The target is the HTH-type transcriptional repressor of iron proteins A from Burkholderiales, which may be shown here as a single domain, and the binder is a nanobody; residues are numbered sequentially along each chain as shown.

Target sequence: MPITSAIPLEFQAHDRPVDALAKDYPDGHVVRPHSHRRAQLMYASAGILEVRTDTSFWVIPPQRALWIPANVTHEVRMRGKVEMRTVYVDVERLGMAAPDVPVVIRVSALLRELILRAMSLPPDWAPRGKDALVIALLLEEVEWKSDSPLHLQVPRDARLRKIFDTYLTTPADPRSLQDWAVEVGASSRTLERRFMTEFGLPFREWRQQMRLLGALPLLGAGRPITQVALEVGYDTPSAFSTMFRRFMGVTPSEYLTRARGPE

Starting nanobody: QVQLVESGGGLVQAGGSLRLSCTASGYTSNILFMAWYRQAPGKERELVAAITRRGLAVYADSVKGRFTISRDNTKNTVSLQMDSLKPEDTAVYYCNALVRRGGSSKLDPFWGQGTQVTVSS

Computed backbone of the complex, before any changes:
Amino acid sequence: MPITSAIPLEFQAHDRPVDALAKDYPDGHVVRPHSHRRAQLMYASAGILEVRTDTSFWVIPPQRALWIPANVTHEVRMRGKVEMRTVYVDVERLGMAAPDVPVVIRVSALLRELILRAMSLPPDWAPRGKDALVIALLLEEVEWKSDSPLHLQVPRDARLRKIFDTYLTTPADPRSLQDWAVEVGASSRTLERRFMTEFGLPFREWRQQMRLLGALPLLGAGRPITQVALEVGYDTPSAFSTMFRRFMGVTPSEYLTRARGPE
Amino acid sequence: QVQLVESGGGLVQAGGSLRLSCTASGYTSNILFMAWYRQAPGKERELVAAITRRGLAVYADSVKGRFTISRDNTKNTVSLQMDSLKPEDTAVYYCNALVRRGGSSKLDPFWGQGTQVTVSS
């Protein structure tokens, strides 16, 4: 019968185990590769975050956050005007169970409000009473899950890196696996094997995921769904919506409605 | 709906100990945390301690080091071990649960009836 002993949020002297930071960035701003000793719950209440580590790439819309463990080097590129509302967490000091790899977090309506409320705490907030409750609730509302369509491996193979970088900037690129094989100087069979090794996906499925990631900033910028479909390489809005729903669980229209949060 | 039933209050001499218990029933899966508040005559109700499902706790400064909150998630029970009691701890102690309203950022508090703790000098 487990009885969980309390771990006080505030008891480690005057040094706070959780800090909040709000900062706005223009479209295209890049926060260069860096790391820090506290874990980060990286969230933008507006705009899209493109986050990269040596091994991984994420596109984080306002309905999601990215948990980044302590000492993981990461770079962030802003798509659209970004309202960064980030929380730094000293996991070891709190004795908190948390992943040691980056994880995409679903941001519930409650978690969103708690993150925003944490940004309003005074710089010298007292780690007791109501202010500490906000932080405790925020940390409690974070739910860890695996498997996200918003994450892709950054490939190590130079040929795959070329293809990867192309689809980051030009998601509609029409080249087939065979076209790419010629371009990078490999057989189609060899290239498909490299896709399976590096991404765990055949080229066709991998490309669909890259196109999904390319679509999110365009949708967030308010582009019509019909235009987004063409810009990411789909001949019809129906085909785009089918792919989008397969990955995201909702249609693009439903996704945009949910981007405002619950009413 | 969440119903809260408290137990464990009573009369104790200064320096003594008491253990309060509160059991939640109803829609307990949506409880974000459980807490103890207290209210002395003529004073506002104040937070004493709170604990989340994962064991993160908050304490009032006046009870830090003397009181320990704990939680049994399988029984939906929160307990408050109160040691080194002082006459200033005399109050009605209320169990509280903070529940997420479905599909919303709004939170609903539910309260127990309260249990009297009296610390004599």
């Amino acid at each position: 019968m487990p009885i969980t002993s309390a771990i006080p949020l505030e008891f480690q002297a005057h040094d706070r185990p959780v800090d909040a930071l709000a900062k706005d960035y223009p479209d295209g701003h890049v926060v260069r590769p860096h790391s820090h000793r506290r874990a980060q719950l990286m969230y933008a209440s507006a705009g899209i975050l493109e986050v990269r580590t040596d091994t991984s790439f994420w596109v984080i819309p306002p309905q999601r956050a990215l948990w980044i463990p302590a000492n993981v080097t990461h770079e962030v590129r802003m798509r659209g005007k970004v309202e960064m509302r980030t929380v730094y967490v000293d996991v070891e000091r709190l004795g908190m169970a948390a992943p040691d790899v980056p994880v995409v977090i679903r941001v519930s309506a409650l978690l969103r409000e708690l993150i925003l409320r944490a940004m309003s705490l005074p710089p010298d907030w007292a780690p007791r009473g109501k202010d500490a409750l906000v932080i405790a609730l925020l940390l409690e509302e974070v739910e860890w899950k695996s498997d996200s369509p918003l994450h892709l491996q950054v490939p190590r193979d130079a040929r795959l890196r070329k293809i990867f970088d192309t689809y980051l900037t030009t998601p509609a690129d029409p080249r087939s696996l065979q076209d790419w094989a010629v371009e990078v100087g490999a057989s189609s069979r060899t290239l498909e094997r490299r896709f399976m090794t590096e991404f765990g996906l055949p080229f066709r499925e991998w490309r669909q995921q890259m196109r999904l990631l390319g679509a999110l900033p365009l949708l967030g910028a308010g582009r019509p769904i019909t235009q987004v479909a063409l810009e990411v390489g789909y001949d019809t809005p129906s085909a785009f919506s089918t792919m989008f729903r397969r990955f995201m669980g909702v249609t693009p229209s439903e996704y945009l409605t949910r981007a405002r949060g619950p009413e | 709906q969440v119903q809260l039933v408290e137990s464990g209050g009573g009369l104790v001499q200064a320096g003594g100990s008491l253990r309060l218990s509160c059991t939640a029933s109803g829609y307990t899966s949506n409880i974000l945390f459980m807490a103890w508040y207290r209210q002395a005559p003529g004073k506002e109700r104040e937070l004493v301690a709170a604990i989340t499902r994962r064991g993160l706790a908050v304490y009032a400064d006046s009870v830090k080091g003397r009181f320990t909150i704990s939680r049994d998630n399988t029984k939906n029970t929160v307990s408050l071990q109160m040691d080194s009691l002082k006459p200033e701890d005399t109050a009605v102690y209320y169990c509280n649960a903070l529940v997420r309203r479905g599909g919303s950022s709004k939170l609903d508090p539910f309260w127990g009836q309260g249990t009297q703790v009296t610390v004599s000098s």

Everything said below about structure and binding comes from computation, and none of it has been measured in an experiment.

The first candidate carries Ser105Ala, in CDR3. The replacement leaves the predicted hold of the binder on the target tighter than the parent's, and it is carried forward. In the parent, Ser105 lies against Ala109 and Glu113, on a helix of the target. Ala105 touches the same two residues, so the gain comes without any new contact. A likely reason is that the serine hydroxyl has no hydrogen-bonding partner on the target here, and that a small nonpolar methyl sits more comfortably beside Ala109.

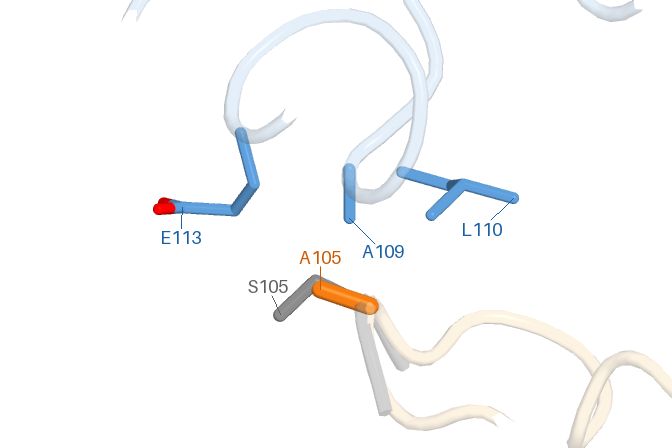
Ser105Ala in close-up, with the old side chain in gray, the new one in orange and target residues Ala109, Leu110 and Glu113 in blue. Here and below, any dashes link polar atoms that lie close in one sampled model; only those that persist from model to model count as bonds in the text.

Now, when it comes to Arg54Lys, in CDR2, predicted binding to the target stays about where it was, and the parent remains Ser105Ala alone. Arg54 reaches the end of a target helix and the loop after it: its side chain hydrogen-bonds to the backbone of Leu139 and Val142, its own backbone hydrogen-bonds to Glu140, and its side chain also rests against Glu140. Lys54 keeps all of this and adds a side-chain hydrogen bond to the backbone of Glu140. Both side chains are long and positively charged, which probably explains why one can stand in for the other beside the acidic Glu140.

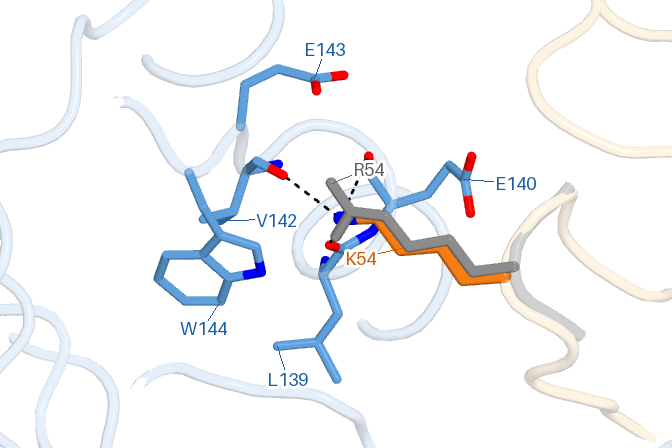
Arg54Lys in close-up, with target residues Leu139, Glu140, Val142, Glu143 and Trp144.

It is through Leu56Tyr + Ala57Met + Val99Ser that the binder is modified next, and its predicted affinity for the target rises. All three replacements are carried forward. Positions 56 and 57 belong to CDR2, position 99 to CDR3. Leu56 lies against Leu139 of the target; Tyr56 turns to Ala136 instead, one helical turn earlier. Neither the old nor the new residue at 57 or 99 makes a steady contact with the target. Elsewhere, the binder's Arg54 gains a side-chain hydrogen bond to the backbone of Glu140. Tyrosine offers a broad aromatic face that can cover a small residue such as alanine, so it may well contribute, but the three replacements arrive together and the gain cannot be assigned to any one of them.

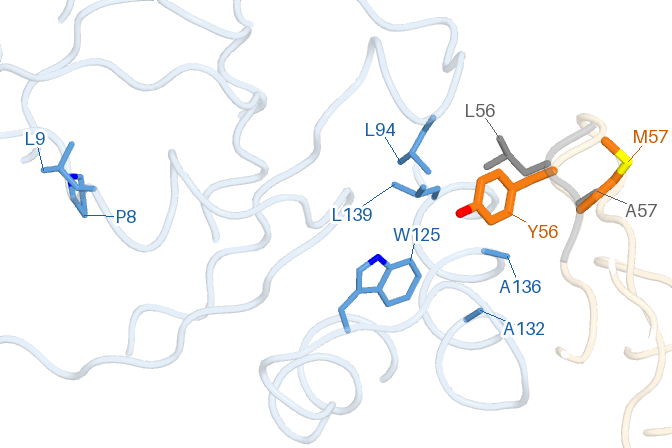
Leu56Tyr and Ala57Met in close-up, with target residues Pro8, Leu9, Leu94, Trp125, Ala132, Ala136 and Leu139.

The complex formed by the target and the binder bearing Thr52Ala + Ser104Ala + Leu107Tyr is predicted to be far looser than with the parent, and the candidate is set aside. In the parent, Thr52 of CDR2 touches Ala136 and Glu140 and hydrogen-bonds to Glu140. In CDR3, Ser104 only grazes Ala109, while Leu107 rests against Leu110. For the candidate, the model finds no placement that can be trusted, so there are no new contacts to read. Alanine at 52 cannot make the side-chain hydrogen bond that threonine can, and tyrosine at 107 is bulkier and more polar than leucine. Either may be to blame, but nothing here separates them.

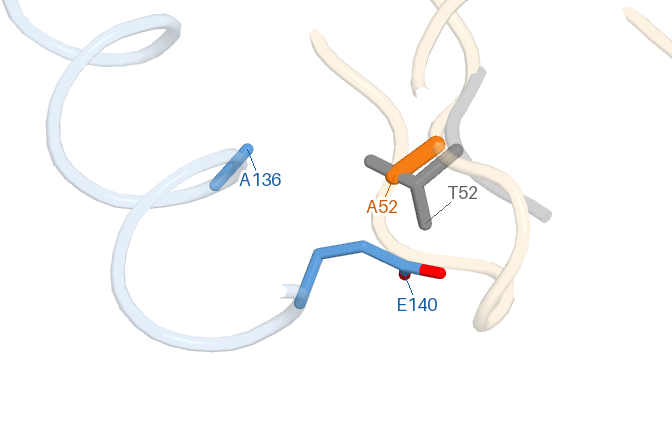
Thr52Ala in close-up, the candidate laid onto the parent's pose, with target residues Ala136 and Glu140.

Arg100Asn, in CDR3, leaves the predicted hold of the binder on the target much looser than the parent's, and it is not kept. Arg100 forms a salt bridge with Glu141 of the target. Asn100 carries no charge and is shorter; it loses that bridge and settles against Leu110, a greasy neighbor that offers a polar amide little. Nearby, the binder's Ala105 also lets go of Glu113. The loss of a charge pair is the most plausible cause of so large a drop.

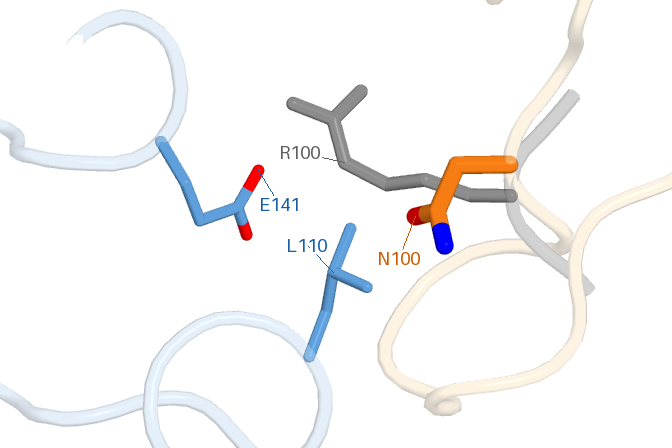
Arg100Asn in close-up, with target residues Leu110 and Glu141.

When it comes to Ala105Ser, which restores the original CDR3 residue in the improved background, predicted binding gets worse, and alanine stays. As before, both side chains touch Ala109 and Glu113, and the serine gains no hydrogen bond to the target. Val58 of the binder shifts as well, adding contact with Leu133 and giving up contact with Arg128. The result mirrors the first candidate, which supports the same inference: a hydroxyl with no partner is a poorer fit here than a plain methyl.

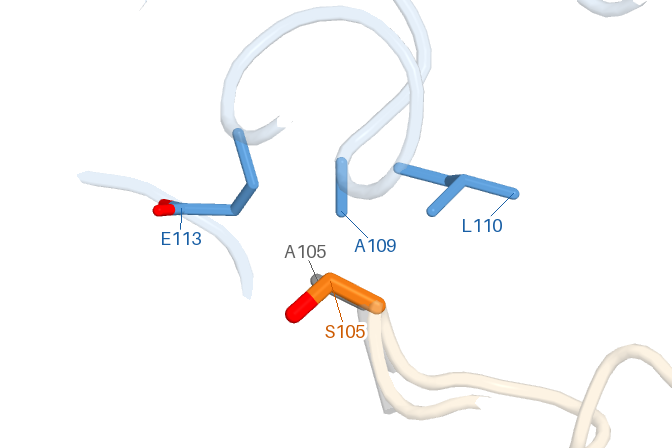
Ala105Ser in close-up, with target residues Ala109, Leu110 and Glu113.

It is through Val58Pro, in CDR2, that the binder is modified next, and its predicted affinity for the target falls steeply. The parent keeps its valine. Val58 nestles among Arg128, Gly129 and Ala132 of the target, where a loop runs into a helix. With Pro58, the modelled complex has no dependable arrangement, so the new contacts are unknown. Proline is nonpolar too, so loss of greasiness is an unlikely culprit; its rigid ring, which restricts the backbone, may disturb the shape of CDR2.

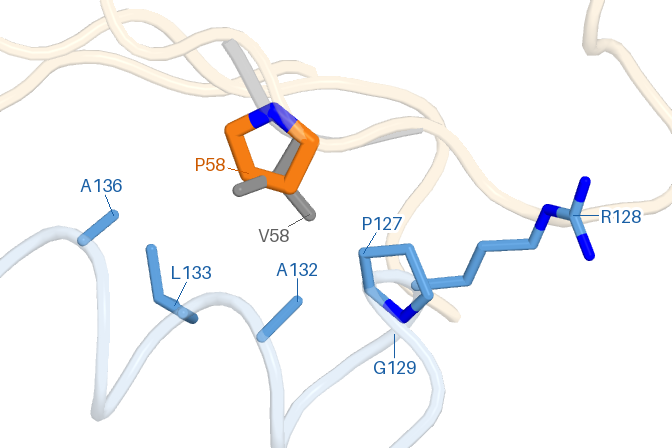
Val58Pro in close-up, the candidate laid onto the parent's pose, with target residues Pro127, Arg128, Gly129, Ala132, Leu133 and Ala136.

The complex formed by the target and the binder bearing Leu32Ser is likely looser than with the parent, so Leu32 remains. This CDR1 residue lies against Leu137 on the target helix. Ser32 makes only fleeting contact with Leu137 and Glu140. The simplest inference is that a short, polar side chain cannot replace the nonpolar surface that leucine sets against another leucine.

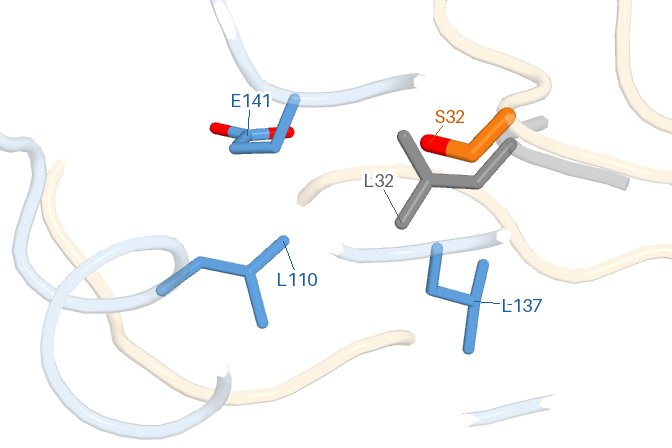
Leu32Ser in close-up, with target residues Leu110, Leu137 and Glu141.

Arg54Lys returns, now in the background that also holds Tyr56, Met57 and Ser99. This time it leaves the predicted hold on the target tighter than the parent's, and it is carried forward. Arg54 hydrogen-bonds through its side chain to the backbone of Leu139, Glu140 and Val142, hydrogen-bonds through its own backbone to Glu140, and forms a salt bridge with Glu143. Lys54 keeps the bonds to Glu140 and Val142 but gives up those to Leu139 and Glu143. Counted this way, the contacts do not explain the gain. One change does point in the right direction: the binder's Lys64 no longer sits close to the like-charged Arg128 of the target, which may relieve some repulsion. Since the same replacement is neutral in the earlier background, its value seems to depend on its surroundings.

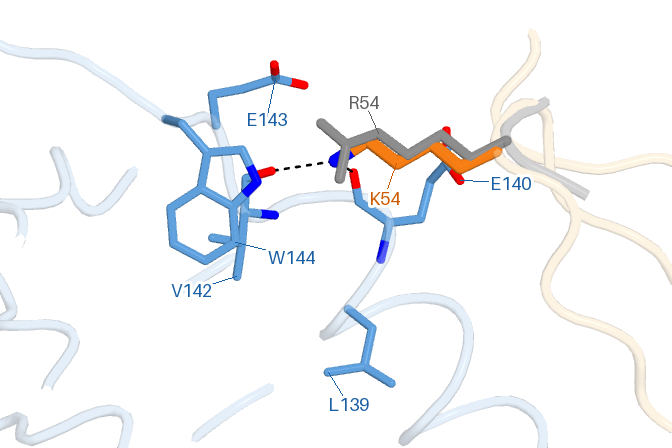
Arg54Lys in close-up in the later background, with target residues Leu139, Glu140, Val142, Glu143 and Trp144.

When it comes to Phe33His, in CDR1, predicted binding to the target gets far worse, and the phenylalanine stays for now. Phe33 lies against Leu133 and Leu137. For His33 the model offers no reliable placement. Histidine is also aromatic, but it is markedly more polar, and that probably suits a pair of leucines badly.

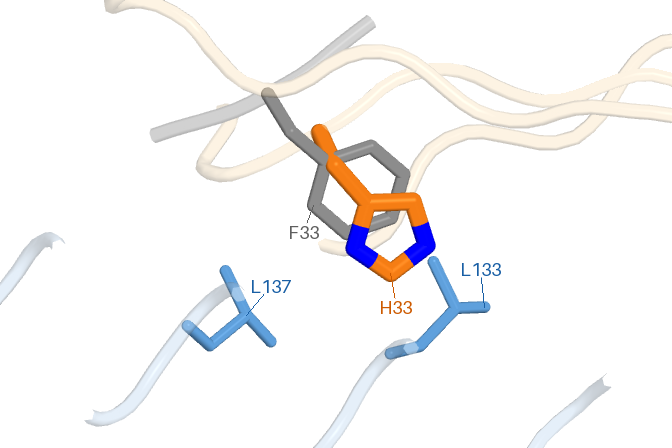
Phe33His in close-up, with target residues Leu133 and Leu137.

It is through Phe33Leu that the same position is modified again, and the binder's predicted affinity for the target rises. Leu33 is carried forward. It keeps the contact with Leu137 but loses the one with Leu133, so the contacts alone do not account for the improvement. Taken with the histidine result, it suggests that this spot calls for a nonpolar side chain, and that an aromatic ring is not required.

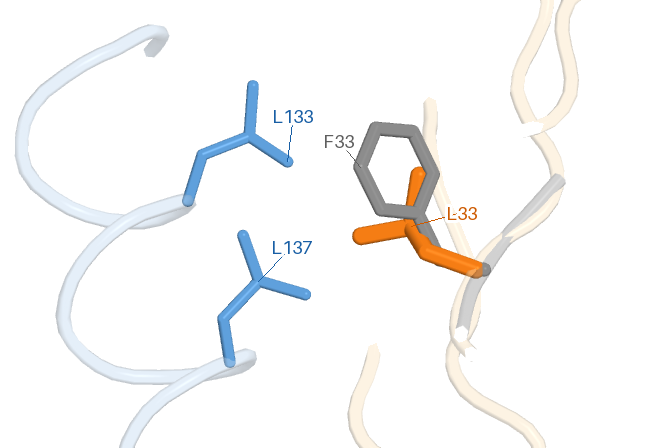
Phe33Leu in close-up, with target residues Leu133 and Leu137.

The complex formed by the target and the binder bearing Gly103Asp is likely no different from the one with the parent, which stays as it is. In CDR3, Gly103 only brushes Ala109, and Asp103 does the same. The added negative charge finds no partner on the target, which fits the flat result.

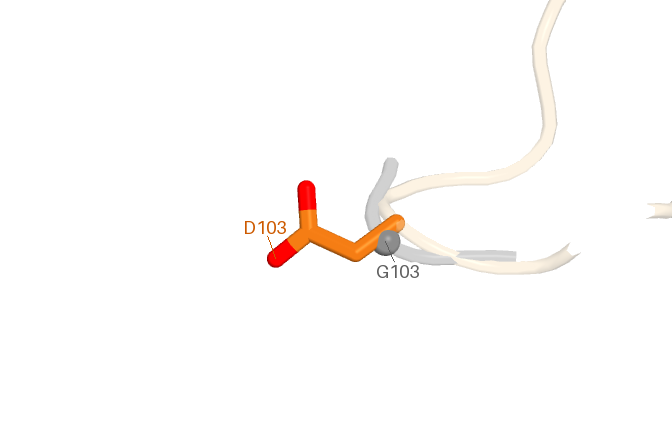
Gly103Asp in close-up, with no target residue near enough to be drawn.

Lys106Ile, also in CDR3, leaves the predicted hold of the binder about as it was, and is not carried forward. Neither the charged lysine nor the greasy isoleucine touches the target steadily. The modelled pose shifts, yet without a clear benefit or cost. A side chain that does not meet the target probably has little direct say in binding.

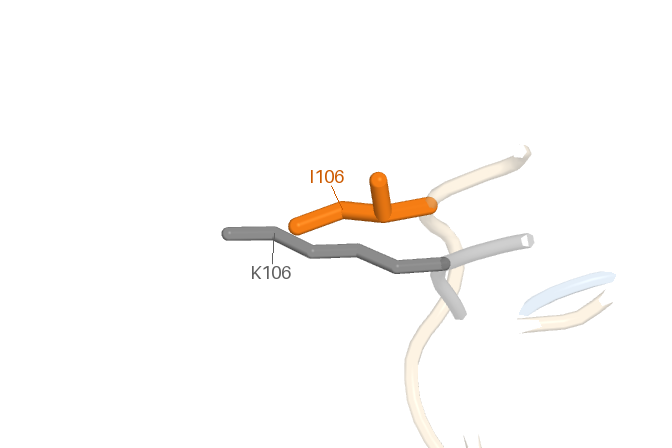
Lys106Ile in close-up, with no target residue near enough to be drawn.

When it comes to Asn30Gly, in CDR1, predicted binding stays about where it was, and the parent keeps its asparagine. Neither residue makes steady contact with the target. Elsewhere in the binder, Leu32 gains contact with Glu140 and Leu107 with Leu137, but these additions bring no predicted advantage, a reminder that more contacts need not mean tighter binding.

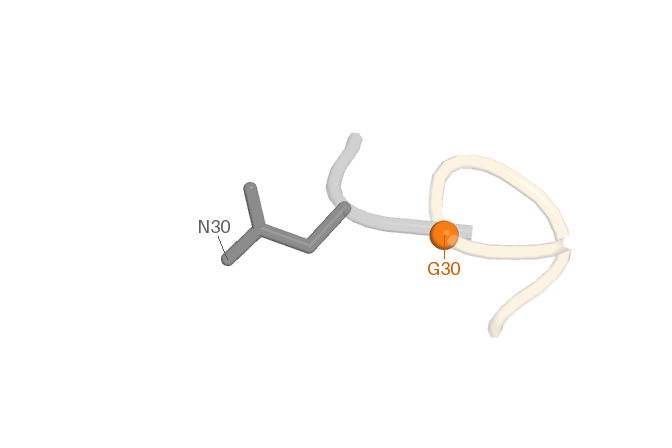
Asn30Gly in close-up, with no target residue near enough to be drawn.

The best design overall is therefore the parent that emerges from Phe33Leu. It combines Ser105Ala, Leu56Tyr, Ala57Met, Val99Ser, Arg54Lys and Phe33Leu, and is predicted to bind far better than the starting nanobody.

Final nanobody: QVQLVESGGGLVQAGGSLRLSCTASGYTSNILLMAWYRQAPGKERELVAAITRKGYMVYADSVKGRFTISRDNTKNTVSLQMDSLKPEDTAVYYCNALSRRGGSAKLDPFWGQGTQVTVSS

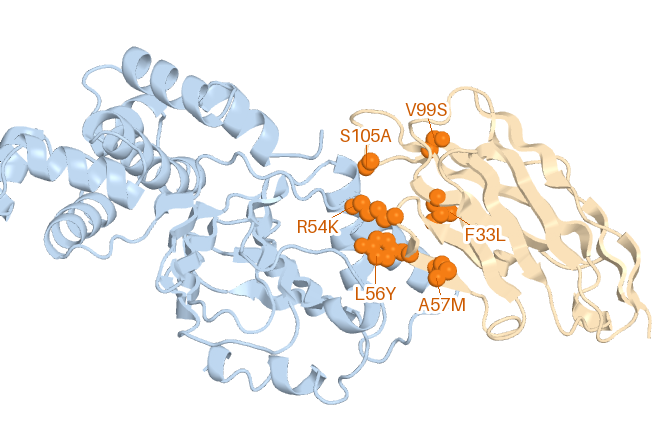
The whole final complex, with the target in pale blue, the binder in pale orange and the side chains that differ from the start as orange spheres.

What the predictions favor on this target is a binder that sets nonpolar side chains against its helices and places charge only where an opposite charge waits. Positions 32 and 33 face Leu137 and want greasy residues: leucine serves at both, while serine at 32 and histidine at 33 cost binding. Position 58 sits well as valine beside Gly129, Ala132 and Leu133, and proline should be avoided there. Position 105 favors alanine over serine against Ala109 and Glu113, a preference seen in both directions.

Among the polar positions, Arg100 is worth keeping for its salt bridge with Glu141. Position 54 needs a long, positively charged side chain near Glu140; lysine is at least as good as arginine, and better in the later background. In the final model, Asp61 also pairs with Arg128, though no candidate tests it. Tyrosine at 56, which there reaches Met96, Ala136, Leu139 and Glu140, is promising but untested apart from its companions at 57 and 99. Likewise, Thr52 and Leu107 are best left alone, since changing them together with Ser104 is predicted to be very costly, although which change does the harm is unknown. Positions 30, 103 and 106 lie at or beyond the edge of the contact, and the replacements tried there make little predicted difference.